Q: A lysine on one strand of the target, a plastocyanin/azurin family copper-binding protein, faces the CDR3 loop of a nanobody binder.

The target sequence is MEPEYLMVQPGDTVKFIAADPGHNAATIAGMIPGDGRKFVGKINEEIEVILTDAGIWGIKCSPHYTMGMVMLIQVGDTPANEADLPDNLPDAARQRMLDILERRDAES

The starting nanobody is QVQLVESGGGLVQAGGSLRLSCAASGFIERIYLLAWYRQAPGKEREWVAAIYAADDDTKYADSVKGRFTISRDNAKNTVYLQMNSLKPEDTAVYYCYVDGLDDYWGQGTQVTVSA

Co-folded model of the target and the binder:
């Protein structure tokens, strides 16, 4: 997924573009801040969502979740950290998110 | 604690058919997507098929299109995978998955397709 780490503000709209076939965008259980709405896009569907709740949103591609096709969205000013990752992530997804955080930190 | 239980796996010759079932041990509040994944030895778990709870729309991995059919029985909270024209490369542990308010995974059922 690109970008792998996205920073937005509460109330911003995020568009998930279906650039290649076989992908969707869906929220990861345990990575929806506050009272944020879970969404599960259809495969091959471009969707737009409004992210109203500040915090860290985890996003997966449902077909490729267990292969680590994930991204993080920081809504507001608090950066993601390892403690935001739920214990029940698939191994590849957890490793990808840890790699995303490491790459973000190397670029700051 | 709700558990997903798969059944219907087994040994079958190439070209044969199996029907997998997945039942929840209790009530799952708010289901968005039900899916089947599979994992062959030494490989990552891969998606096979999905059905969207809102409209029963179905999607399939290219490797199984035309051979596998996902379906559900809303009254029984049961999801099925009909597998036809089975090939040895379909050999894997098949896992049921529910994407609801939480992630629910089954324990897996072995499917073995012999040449």
């Amino acid at each position: 997924m690109e970008p792998e780490y996205l920073m937005v503000q509460p109330g911003d709209t995020v568009k998930f573009i279906a650039a290649d076939p076989g992908h969707n965008a869906a929220t990861i259980a345990g990575m929806i801040p506050g009272d944020g709405r879970k969404f599960v896009g259809k495969i091959n569907e471009e969707i737009e969502v409004i992210l109203t709740d500040a915090g860290i949103w985890g996003i997966k591609c449902s077909p490729h979740y267990t292969m680590g096709m994930v991204m993080l969205i920081q809504v507001g000013d608090t950066p993601a950290n390892e403690a935001d990752l739920p214990d029940n992530l698939p191994d590849a997804a957890r490793q990808r998110m840890l790699d995303i955080l490491e790459r973000r930190d190397a670029e700051s | 604690q709700v558990q997903l239980v798969e059944s219907g796996g087994g040994l079958v010759q190439a070209g044969g058919s199996l029907r997998l079932s997945c039942a929840a041990s209790g009530f799952i509040e708010r289901i968005y997507l039900l899916a089947w994944y599979r994992q062959a030895p030494g490989k990552e778990r891969e998606w096979v098929a999905a059905i969207y709870a809102a409209d029963d729309d179905t999607k399939y991995a290219d490797s199984v299109k035309g051979r596998f059919t996902i379906s559900r029985d809303n009254a029984k909270n049961t999801v099925y995978l009909q597998m036809n024209s089975l090939k040895p490369e379909d050999t894997a542990v098949y896992y049921c998955y529910v994407d609801g308010l939480d992630d629910y995974w089954g324990q897996g059922t072995q499917v073995t397709v012999s040449a």

What kind of evidence is there?

A: The structures and binding effects all come from computation, not measurement. Numbering is sequential along each chain, not by an antibody scheme. Each design builds on the baseline, the best one so far.

Q: Binder D102 in CDR3 only grazes target A29 and N88. Is D102N predicted to bind tighter, looser or the same?

A: About the same, so the baseline stays. Asparagine still grazes A29, and the charge here seems dispensable.

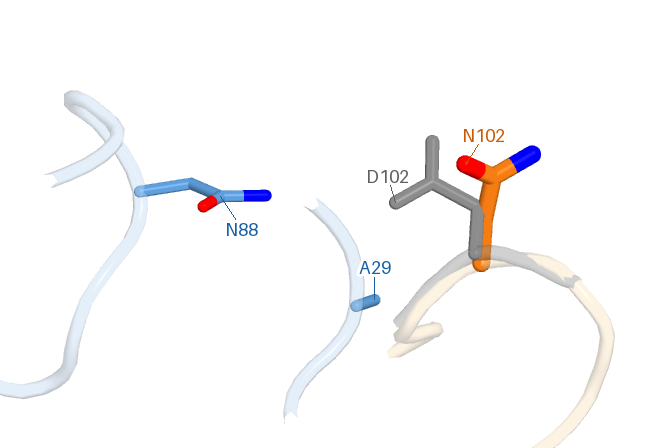
D102N near target A29 and N88, with the old side chain gray, the new one orange and target residues blue. The close-ups each come from a single predicted structure, whose polar contacts are dashed; the description keeps to bonds found in a majority of the models.

Q: Binder D99 forms salt bridges with target K38 and K60. Is D99Y predicted to bind less well than the baseline?

A: Yes, far weaker binding is predicted. No reliable pose emerges, plausibly because a bulky, neutral ring cannot balance the lysines' charge.

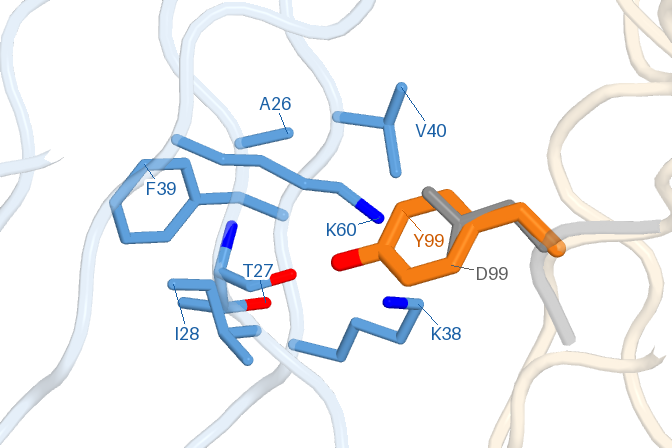
D99Y laid onto the earlier design's pose, near target K38, V40 and K60.

Q: Binder D103 pairs with target K60 and hydrogen-bonds to target Y65. Verdict on D103E?

A: Predicted beneficial, and it becomes the baseline. Glutamate keeps those interactions, packs against target A29 and Y65, and hydrogen-bonds to the A29 backbone. Its extra methylene probably lets the same charge reach that loop.

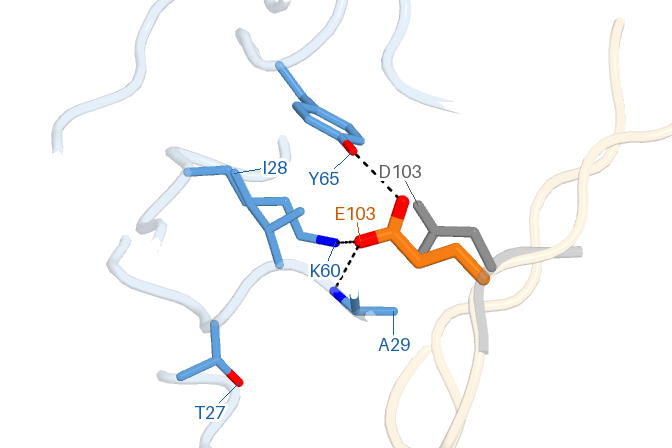
D103E with target A29, K60 and Y65.

Q: Does E103F, replacing that glutamate among target A29, K60 and Y65, strengthen predicted binding?

A: No, modelled binding gets much weaker, and the pose is uncertain. Phenylalanine's side chain offers neither charge nor hydrogen bonds, which likely explains the loss.

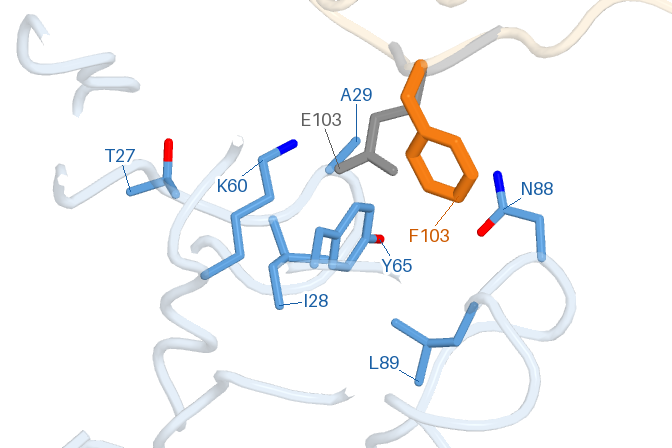
E103F among target A29, K60 and Y65.

Q: Is D99E, lengthening the binder's acid between target K38 and K60, an upgrade?

A: No, a large predicted downgrade. Glutamate keeps the salt bridges, packs against target K38 and V40, and hydrogen-bonds to target S62. Yet binder L33 loses V40, and binder Y37 and R45 lose interactions with target T66, although Y37 gains target P63. The extra length may shift the whole nanobody.

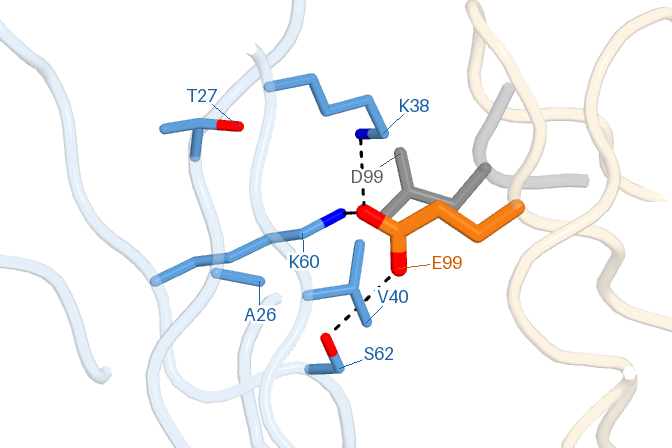
D99E with target K38, V40, K60 and S62.

Q: Binder L101 just brushes target A29. Is L101I predicted to be tighter, looser or the same?

A: About the same in the prediction, so it is not kept. Isoleucine also brushes A29, and the backbone of binder G100 gains a hydrogen bond to target K38. Branching probably matters little with so light a contact.

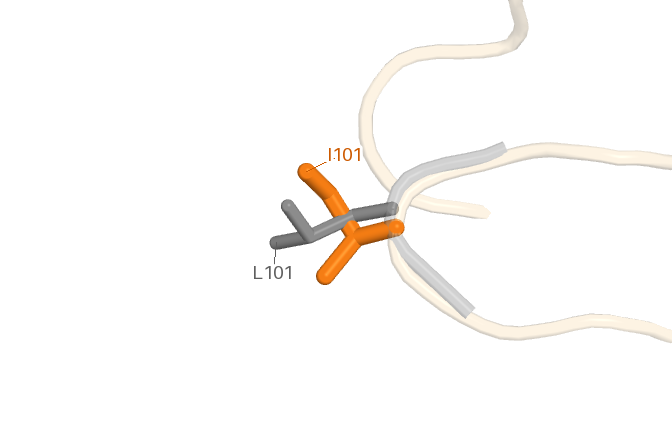
L101I, with no target residue close enough to draw.

Q: Binder Y32 in CDR1 rests on target K38 and V40. Binder Y52 in CDR2 lies against target G41 and K42 and hydrogen-bonds to the target backbone at G41 and I43. Would one expect Y32K/Y52E to bind less well?

A: Yes, much weaker binding is expected. K32 keeps only V40, while E52 forms a salt bridge with K42 and holds I43 but loses G41. Binder L33, E44 and W47 lose packing too. The rings may help seat the nanobody, but neither replacement can be blamed alone.

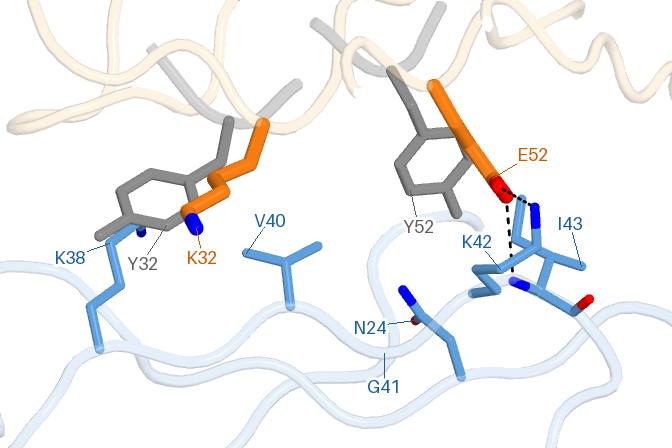
Y32K/Y52E with target K38, V40, G41, K42 and I43.

Q: Binder K59 in CDR2 leans on target I43. Verdict on K59Y?

A: Beneficial, as computed, so it joins D103E in the baseline. Tyrosine covers target K42 as well as I43, and may relieve repulsion from K42. Hydrogen bonds appear from binder Y52 to target N24 and from binder G100 to target K38, while packing on target M67 and Y65 drops away.

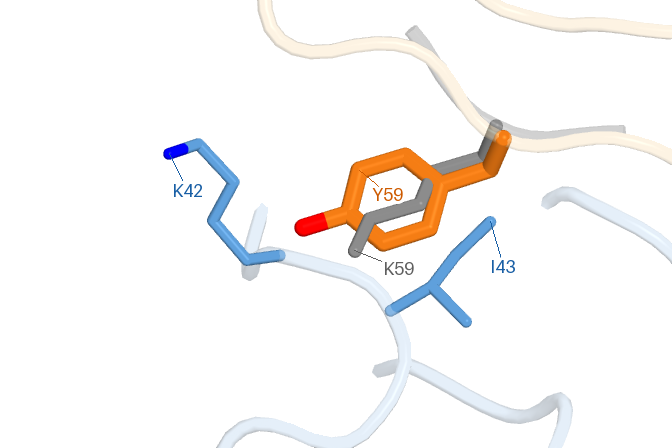
K59Y beside target K42 and I43.

Q: Binder Y97 in CDR3 hydrogen-bonds to target K60. Does Y97R strengthen modelled binding?

A: No, predicted binding is far weaker, with no dependable pose. Arginine probably brings an unwelcome positive charge beside the lysine.

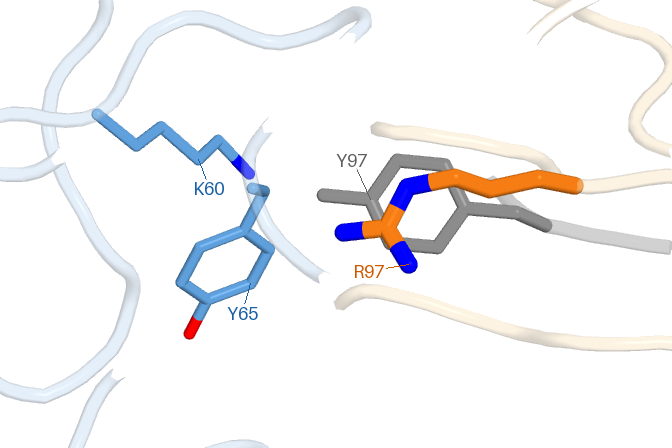
Y97R near target K60 and Y65.

Q: Binder D99 bridges target K38 and K60, and binder E103 engages target A29, K60 and Y65. Is D99E/E103Q an upgrade?

A: No, a steep computed downgrade, leaving the pose unresolved. D99E is already harmful alone, so the cost of neutralizing E103 is unclear.

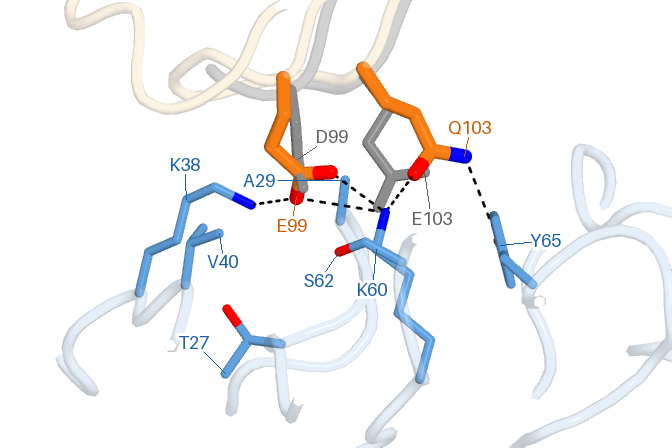
D99E/E103Q with target A29, K38, K60 and Y65.

Q: Binder G100 hydrogen-bonds through its backbone to target K38. Is computed binding tighter, looser or the same with G100N?

A: Looser, by the prediction. The bond survives and binder E103 regains packing on target Y65, so the contacts do not explain it. Perhaps the loop benefits from glycine's flexibility.

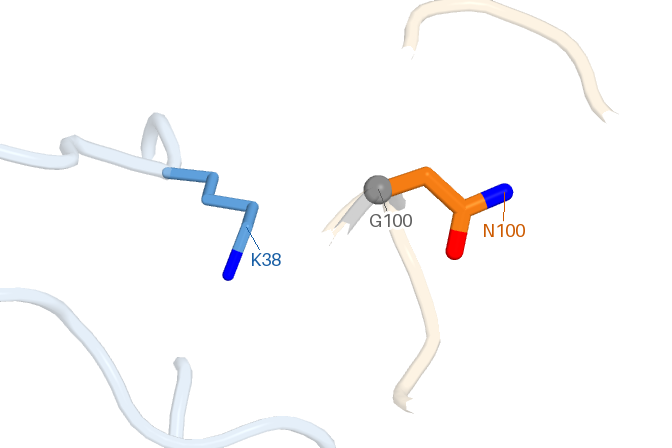
G100N beside target K38.

Q: Y97E puts an acid where the binder's tyrosine hydrogen-bonds to target K60. Is it expected to bind less well than the baseline?

A: Yes, far weaker binding is predicted. Glutamate scarcely reaches K60, and binder Y52, Y59 and E103 lose interactions with target N24, K42 and A29, respectively. A complementary charge apparently cannot replace tyrosine's reach and shape.

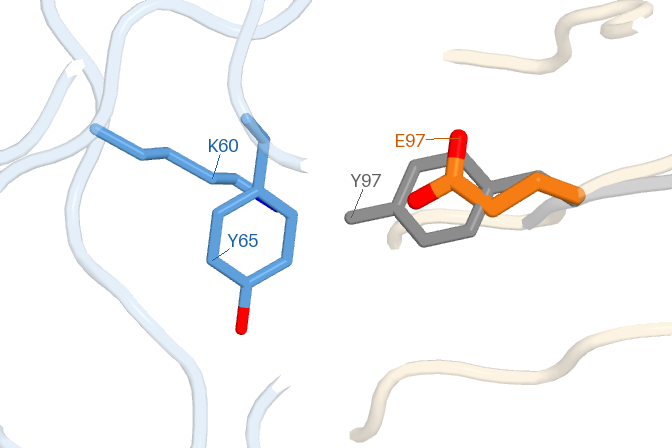
Y97E near target K60 and Y65.

Q: Binder D99 pairs with target K38 and K60, while binder L101 skims target A29 and K38. Verdict on D99G/L101Q?

A: Predicted to be severely detrimental, with no trustworthy pose. Losing the aspartate is the likelier cause, given the other replacements there, but this design cannot separate the two.

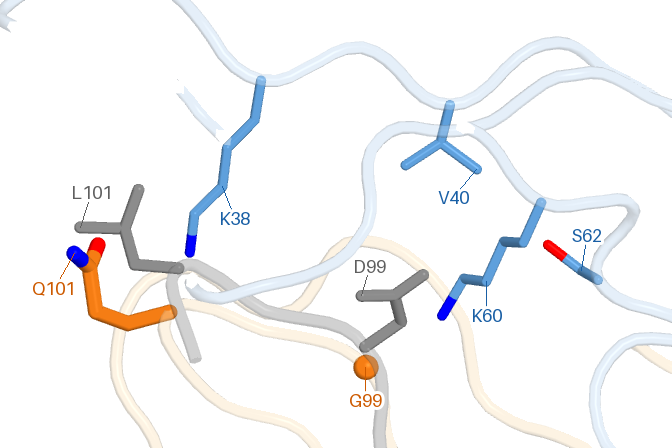
D99G/L101Q with target K38, V40, K60 and S62.

Q: Binder L33 in CDR1 sits against target V40, and binder A54 in CDR2 makes no lasting contact. Does L33F/A54E strengthen predicted binding?

A: Yes, modelled binding strengthens, and both enter the baseline. F33 spans target V40 and S62, binder E44 regains target M67, and E54 still has no steady partner. The ring may fill space better, or the acid may help at a distance. Neither is isolated.

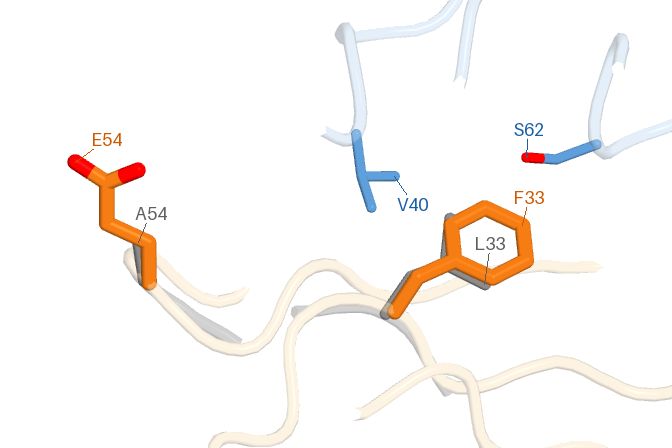
L33F/A54E with target V40 and S62.

Q: Is D99F, placing a ring where the binder's aspartate meets target K38 and K60, an upgrade?

A: No, a major predicted downgrade. F99 and binder Y52 pack against target V40, and the backbone of binder L101 bonds to K38. That apparently cannot repay losing the salt bridges, and binder E44 also leaves target M67.

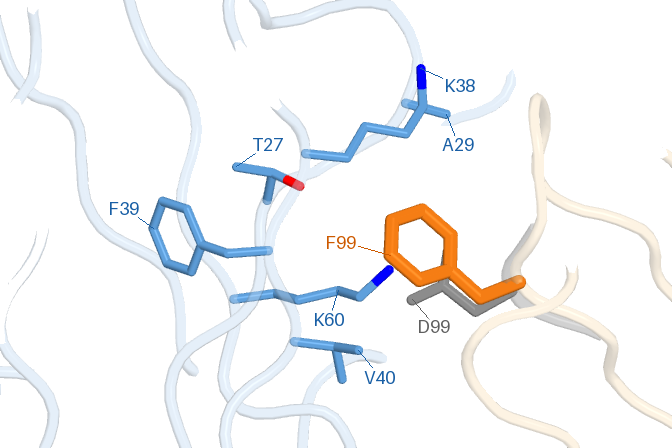
D99F near target K38, V40 and K60.

Q: Binder L101 lightly touches target A29 and K38. Is L101M predicted to be tighter, looser or the same?

A: Computed binding is about the same, so leucine stays. Methionine only skims A29, again suggesting a peripheral side chain.

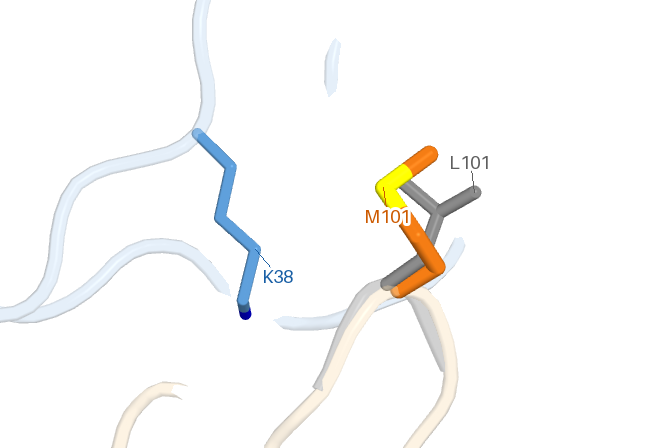
L101M near target K38.

Q: Binder Y97 hydrogen-bonds to target K60, and the backbone of binder G100 to target K38. Would one expect Y97Q/G100D to bind less well?

A: Yes, much weaker binding is expected. D100 keeps the backbone bond, but Q97 hardly meets K60, and interactions with target A29, T66 and M67 are lost. Both positions are sensitive on their own, so either replacement could contribute.

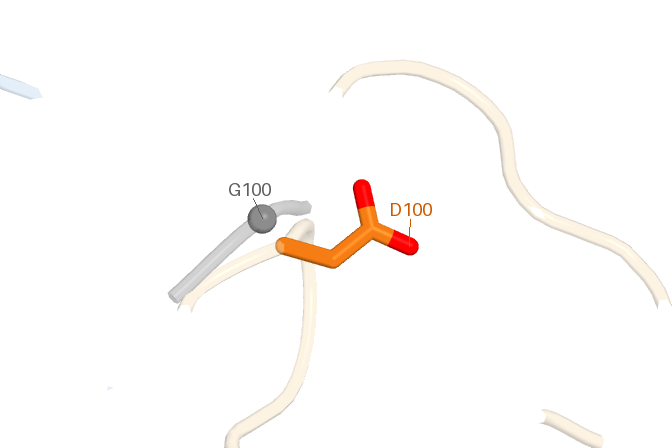
G100D, with no target residue close enough to draw.

Q: Which design is best overall?

A: The one carrying L33F/A54E/K59Y/D103E. It is predicted to bind far better than the start, with a confidently modelled interface.

Its sequence is QVQLVESGGGLVQAGGSLRLSCAASGFIERIYFLAWYRQAPGKEREWVAAIYAEDDDTYYADSVKGRFTISRDNAKNTVYLQMNSLKPEDTAVYYCYVDGLDEYWGQGTQVTVSA

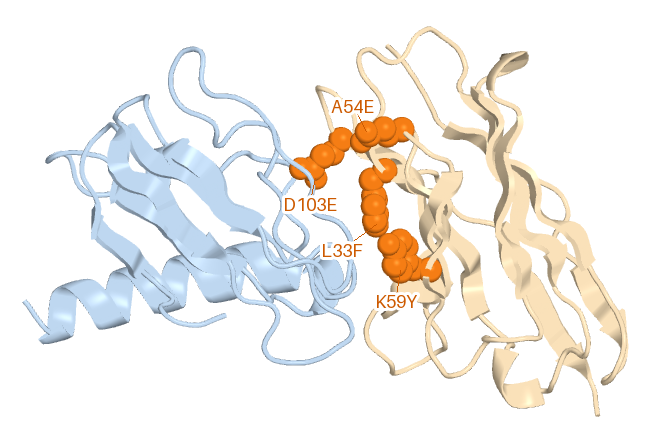
The final complex, with the target pale blue, the binder pale orange and side chains that differ from the start as orange spheres.

Q: What does this target want from a binder?

A: The predictions favor acids of well-matched length around its lysines: a short binder D99 between target K38 and K60, and a longer binder E103 reaching target K60, Y65 and A29. They also favor tyrosine at binder position 97 and glycine at 100.

Along the target loop from K38 to I43, they favor aromatic packing from binder Y32, F33, Y52 and Y59, though only Y59 is assessed alone. Binder D55 and D57 pair with target K42, and the nanobody framework lies against target P63, T66 and M67, but no replacement probes those binder positions.

Binder positions 101 and 102 tolerate conservative replacements without predicted gain. The predictions argue against lengthening or neutralizing D99, putting phenylalanine at 103, or trading Y97 for either charge.